# Side-chain replacements in a minibinder for the ribonuclease P protein

Target, the protein component of ribonuclease P from Erysipelotrichia: MKKELRVKTNEEFQKIITCGKCKTSHSFVMCYYPTEKERDRIGISVGKKIGNAVIRNKVKRQVRMMVQQSCNFKTGYDYIFIVRTNYLKFDYQKNKNDLSRLYNSVYNR

Starting binder, 84 residues: DEDEEALEELITLVEMIAVLRDRAEEEGDSENAQRNIMILLERIVRLVKRNKSVLENVQALLEEMGLEEYYEIFEELAKEFASQ

Here is the predicted structure of the unmutated complex.
Amino acid sequence: MKKELRVKTNEEFQKIITCGKCKTSHSFVMCYYPTEKERDRIGISVGKKIGNAVIRNKVKRQVRMMVQQSCNFKTGYDYIFIVRTNYLKFDYQKNKNDLSRLYNSVYNR
Amino acid sequence: DEDEEALEELITLVEMIAVLRDRAEEEGDSENAQRNIMILLERIVRLVKRNKSVLENVQALLEEMGLEEYYEIFEELAKEFASQ
Repeated sequence: MKKELRVKTNEEFQKIITCGKCKTSHSFVMCYYPTEKERDRIGISVGKKIGNAVIRNKVKRQVRMMVQQSCNFKTGYDYIFIVRTNYLKFDYQKNKNDLSRLYNSVYNR
Repeated sequence: DEDEEALEELITLVEMIAVLRDRAEEEGDSENAQRNIMILLERIVRLVKRNKSVLENVQALLEEMGLEEYYEIFEELAKEFASQ
């Protein structure tokens, strides 16, 4: 995922989480907030409950790949995906399908 | 079921608070994080006011996420809302 498409600052993360709307699935909480930029930005949060730094970095890399494969970046929102502990119970394809369904629930209406 | 939906909303709010706290510890921006955590705690108070069945879950969920220090703040906020 290109760096220009990432939510970069902690202040931006906090704004989307606090001021945005959120939807949930078994593996993710997706918070989203309107953007005036021409391209959507996406941030990924993997909490300490998921595991150690090695595990968290692996999960973050996997979710970046899912986002790149599932999102079109022209919906008019910035997004934060918060990874839930249930993520670890399912394989990559199942989590990717879950992320895609959640993302499309906002864009397709 | 309204009680199940309220419990899921509570769980989500606690997960969001945990994210803000974890990032503040890594980034050192505790003043902004505290302000935003207070906003989310107020949402929990309003949720409990709308559906009191989830009140009994608040302390346990905060403790599960390592957020037990926020339970006293939640109680203080809840008392303020009741006095209005």

The site combined a target helix bearing N10, F13, Q14, I17 and T18 with strand residues C22, T24, V29 and I82, and the positively charged K48, K49 and R84. The binder's first helix made most of the contacts, its second met target Q14 and T18, and its third reached target K49.

All structures and outcomes here were computed, not measured. Each candidate carried a replacement in the incumbent, the best design up to that point, and was judged against it.

## R43A

The binder bearing R43A was predicted to engage the target less tightly than the starting design. R43, in the second helix, had donated a hydrogen bond to the backbone of target T18. Alanine made no lasting contact, and the missing bond probably explained the decline.

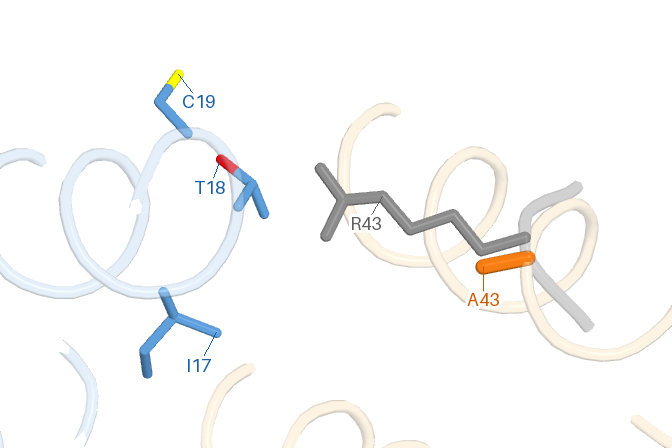
R43A near target I17, T18 and C19, with the old side chain gray, the new one orange and target residues blue. The close-ups each come from a single predicted structure, whose polar contacts are dashed; a bond that most other predictions lack is treated as absent in the text.

## L20W

L20W was expected to lower affinity for the target. In the first helix, leucine had rested against target Q14 and I17, whereas tryptophan kept only Q14. The salt bridge from binder E8 to target R84 also disappeared, suggesting that the bulky ring disturbed the fit farther along the helix.

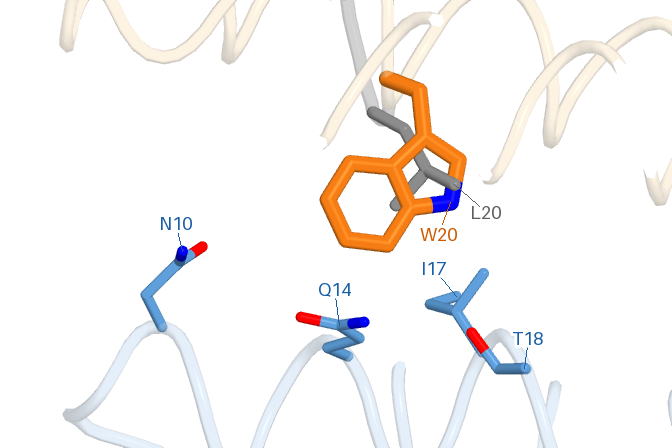
L20W beside target N10, Q14, I17 and T18.

## L20F

For the binder carrying L20F, the modelled association was disfavored relative to the incumbent. Phenylalanine kept leucine's partners and added target F13 and T18, but the E8 salt bridge was again lost, as was binder T12's packing against target T24 and V29. Local gains may have come at the expense of the helix's overall seating.

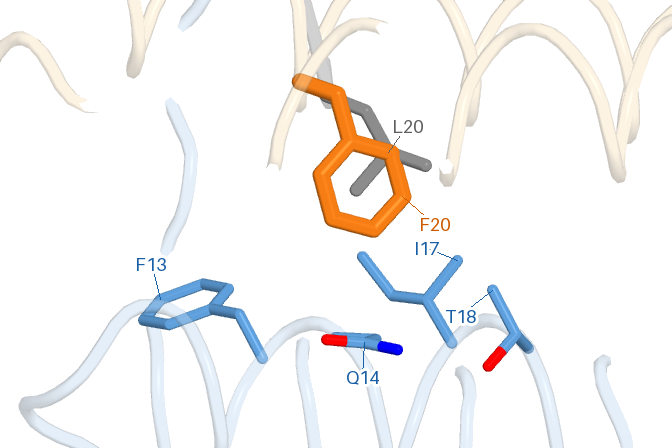
L20F beside target F13, Q14, I17 and T18.

## A33T

With A33T, the binder was predicted to engage the target about as tightly as the incumbent. This second-helix alanine had only grazed target Q14. Threonine formed a hydrogen bond to it, while binder L20 lost touch with target I17. The changes may have offset each other, and the replacement was not kept.

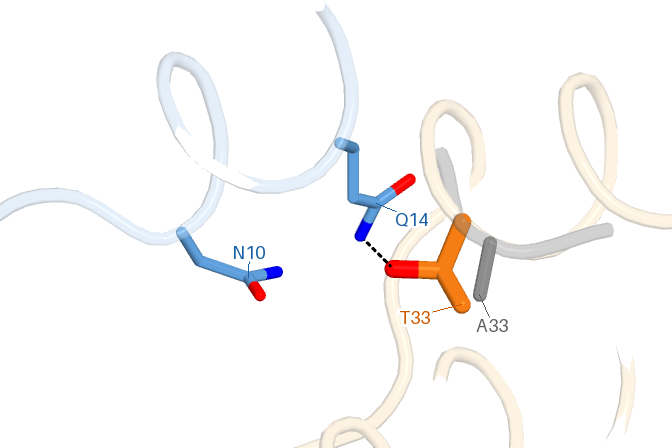
A33T near target N10 and Q14.

## E15R

E15R was expected to lower affinity sharply. E15, in the first helix, had lain against target R84 and formed a salt bridge with it. The candidate could not be placed on the target with confidence, so its contacts were unknown. Repulsion between the two arginines was a plausible cause.

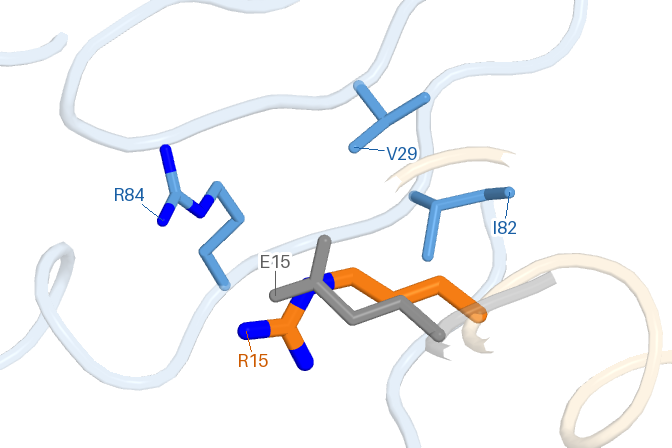
E15R with target V29, I82 and R84.

## T12V

For the binder carrying T12V, the computed association was favored over the incumbent's. Both side chains at this first-helix position nestled against target T24 and V29, so the contacts alone did not explain the gain. Valine has a methyl in place of threonine's hydroxyl, which probably suited this partly nonpolar patch. T12V was carried forward.

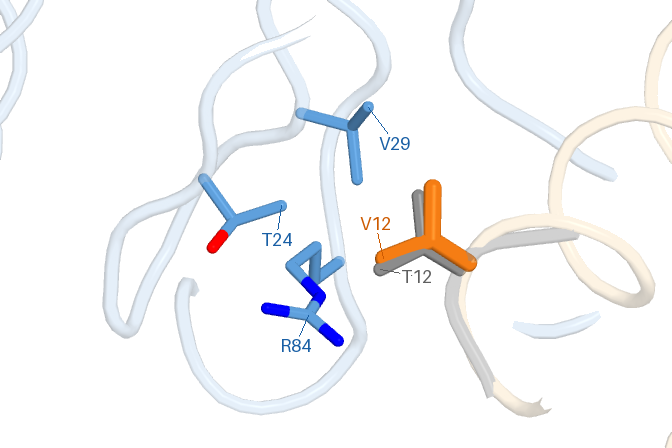
T12V beside target T24, V29 and R84.

## L40Y

The binder bearing L40Y was predicted to hold the target less tightly than the incumbent. This second-helix leucine had touched target T18. Tyrosine instead lay against target I17 and hydrogen-bonded to its backbone. Several first-helix contacts changed too, including the loss of binder M16's contact with target C22, so the ring may have displaced its neighbors.

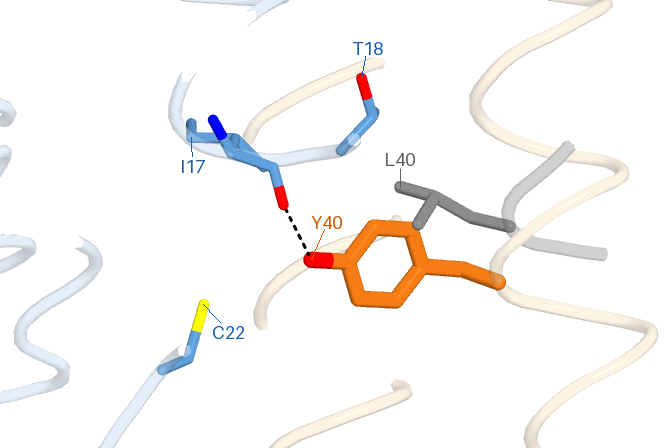
L40Y near target I17, T18 and C22.

## E42R

E42R was expected to leave affinity essentially intact. Neither side chain at this second-helix position made a persistent target contact, which probably explained why a charge reversal was tolerated. The incumbent stayed.

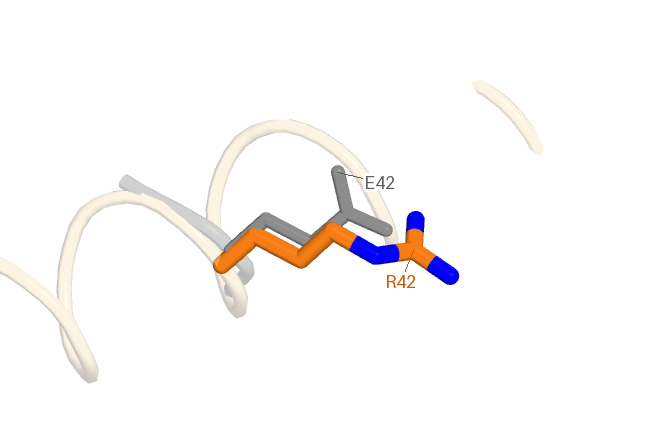
E42R, with no target residue close enough to be drawn.

## M65Y

With M65Y, the modelled association was favored over the incumbent's. Methionine, in the third helix, had made no stable target contact, but tyrosine leaned against target K49. Neighboring binder E64 exchanged a backbone hydrogen bond to K49 for packing and a salt bridge. An aromatic ring can support a lysine's hydrocarbon stem while a carboxylate pairs with its tip, and that combination probably helped. M65Y joined T12V in the incumbent.

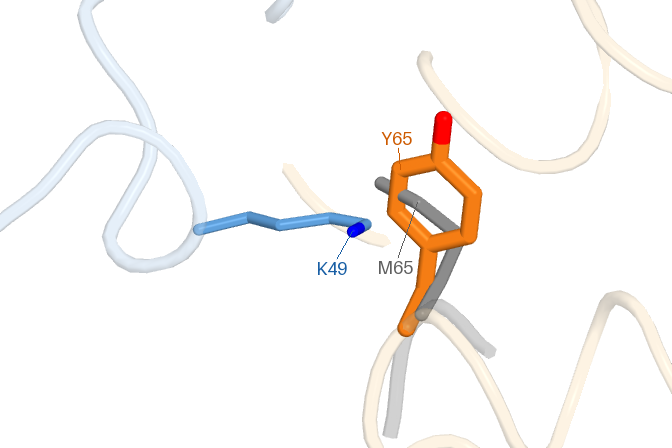
M65Y beside target K49.

## E8D

The binder bearing E8D was predicted to engage the target less tightly than the incumbent. Both acids, early in the first helix, formed a salt bridge with target R84, leaving the decline unexplained by contacts. Aspartate's shorter reach or weaker preference for helices might have contributed.

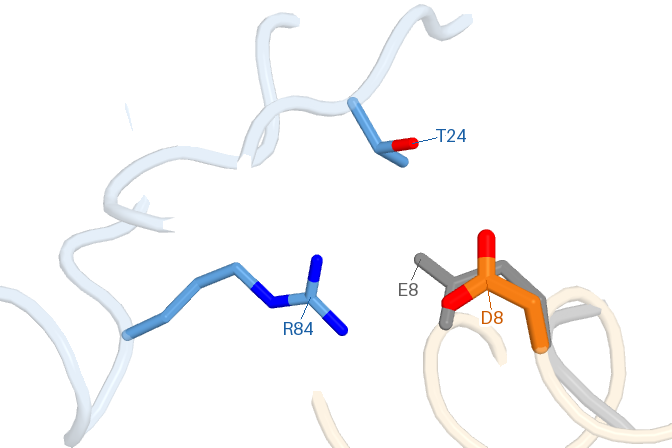
E8D near target T24 and R84.

## M16Y

M16Y was expected to lower affinity greatly. This first-helix methionine had fitted against target I17 and C22. Tyrosine kept I17 but traded C22 for C31 and I82. Binder E15 stopped packing against target R84, and binder N36 lost a hydrogen bond to target T18. The rigid ring probably fitted poorly where a flexible chain could adapt.

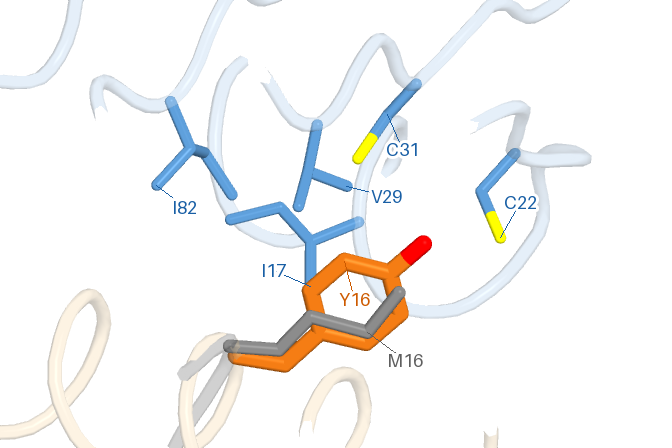
M16Y among target I17, C22, V29, C31 and I82.

## L40E

For the binder carrying L40E, the computed association was strongly disfavored relative to the incumbent. Where leucine had rested on target T18, glutamate merely brushed I17 and T18, and binder N36's hydrogen bond to T18 vanished. An unpaired charge beside nonpolar surface was probably costly. Together with L40Y, this suggested a preference for a medium-sized aliphatic side chain.

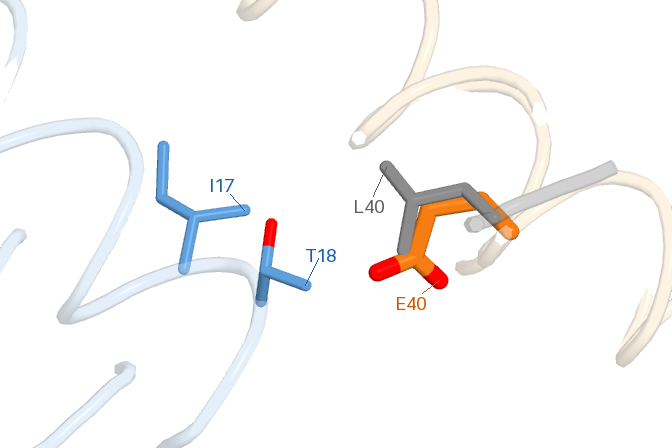
L40E near target I17 and T18.

## E8Y

The binder bearing E8Y was predicted to engage the target less tightly than the incumbent. Tyrosine gave up the salt bridge to target R84 and found no lasting partner, although binder E27 gained a hydrogen bond to target N10. Taken with E8D, this implied that both glutamate's charge and its length mattered.

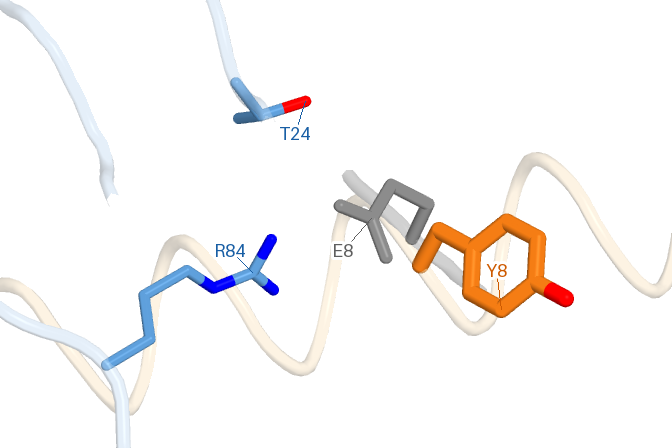
E8Y near target T24 and R84.

## R43E

R43E was expected to lower affinity. Like alanine, glutamate lost the hydrogen bond to the backbone of target T18 and made no other stable contact. Neither side chain can normally donate a hydrogen bond, which probably accounted for both results.

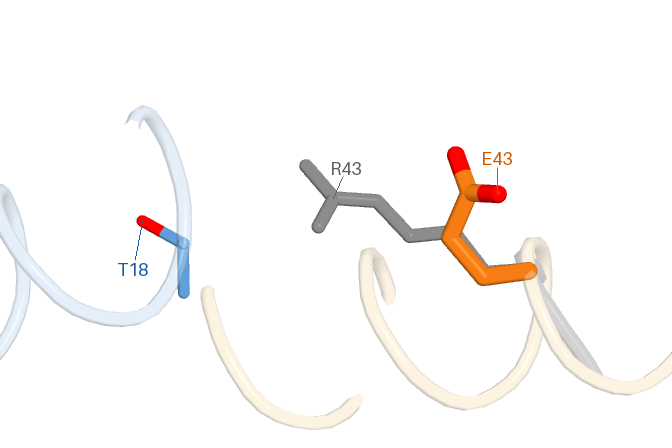
R43E near target T18.

## V19A

With V19A, the modelled association was favored over the incumbent's. This first-helix valine had touched target I17, S45 and I82, while alanine kept only I82, and binder D22 stopped packing against target K48. However, binder L20 gained a contact with target F13, R23 a hydrogen bond to the backbone of target K8, and D29 a contact with target N10. The smaller side chain may have let the helix settle more closely. V19A was carried forward.

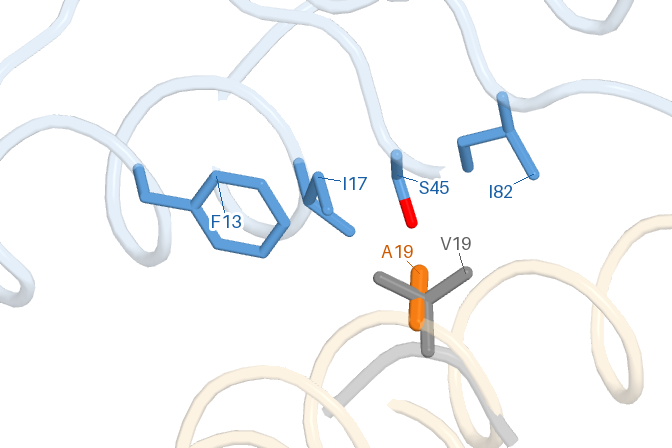
V19A among target F13, I17, S45 and I82.

## R23T

The binder bearing R23T was predicted to hold the target less tightly than the incumbent. From the first helix, arginine had lain against target F13 and hydrogen-bonded to target N10 and the K8 backbone. Threonine retained only the F13 contact, probably being too short to reach the others. Nearby binder residues L20, D22 and D29 also lost contacts.

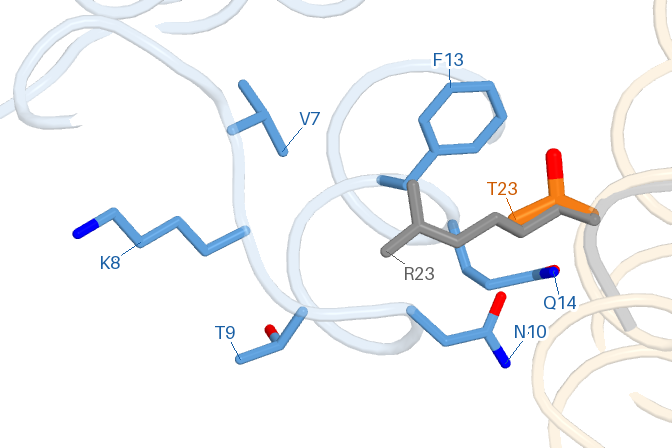
R23T with target V7, K8, T9, N10, F13 and Q14.

## L20V

L20V was expected to lower affinity. Leucine by then touched target F13, Q14 and I17, and the shorter valine missed F13. Binder D22 also lost its hydrogen bond to the backbone of target K48. Since both aromatic replacements had fared worse too, leucine's size and shape appeared to suit this spot.

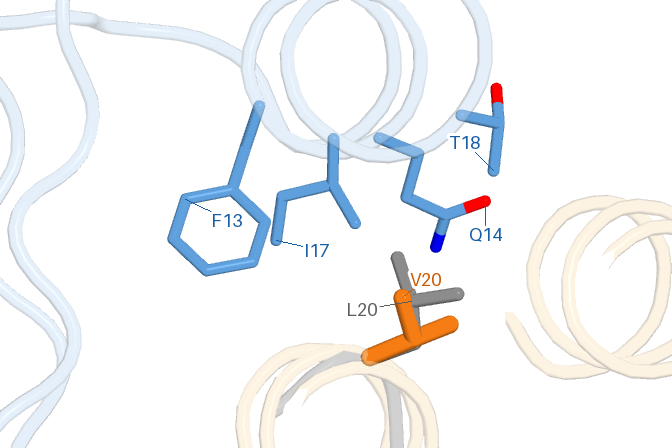
L20V beside target F13, Q14, I17 and T18.

## E25D

For the binder carrying E25D, the computed association was on par with the incumbent's. Aspartate preserved this first-helix position's salt bridge to target K48, and both it and binder D22 gained packing against that lysine. Flexible K48 could apparently accommodate either acid. The incumbent was retained.

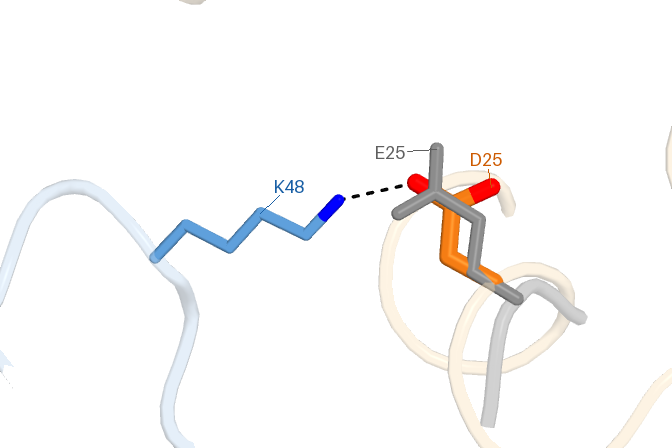
E25D beside target K48.

## The final design

The best design combined T12V, M65Y and V19A. Its interface was modelled with confidence, and it was predicted to bind far better than the starting design.

Final binder: DEDEEALEELIVLVEMIAALRDRAEEEGDSENAQRNIMILLERIVRLVKRNKSVLENVQALLEEYGLEEYYEIFEELAKEFASQ

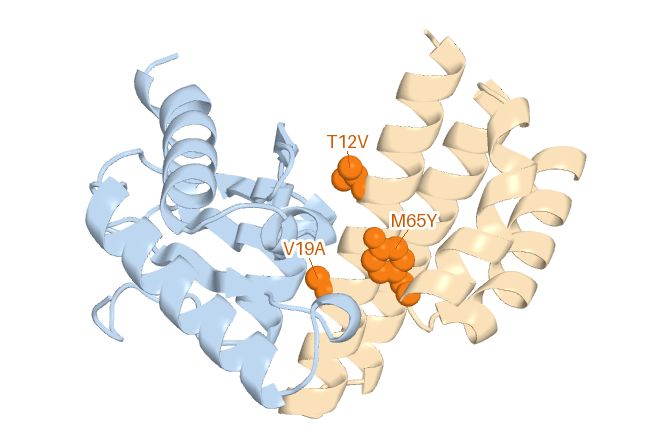
The final complex, with the target pale blue, the binder pale orange and the side chains that differ from the start as orange spheres.

## What this target wants from a binder

The predictions favored a first helix with well-fitted nonpolar side chains: valine at 12 against target T24 and V29, methionine at 16 against I17 and C22, a small alanine at 19 against I82, and leucine at 20 against F13, Q14 and I17. Leucine was also preferred at 40, in the second helix.

Around this core, they favored glutamates at 8 and 15 facing target R84, either acid at 25 facing K48, and tyrosine at 65 beside E64 at target K49. Arginines at 23 and 43 supplied hydrogen bonds to the target backbone that their replacements lost.

The predictions argued against aromatic rings at 16, 20 and 40, shorter side chains at 8, 20 and 23, and above all arginine at 15, tyrosine at 16 or glutamate at 40. Overall, they favored side chains that preserved their neighbors' contacts over those that simply touched more of the target.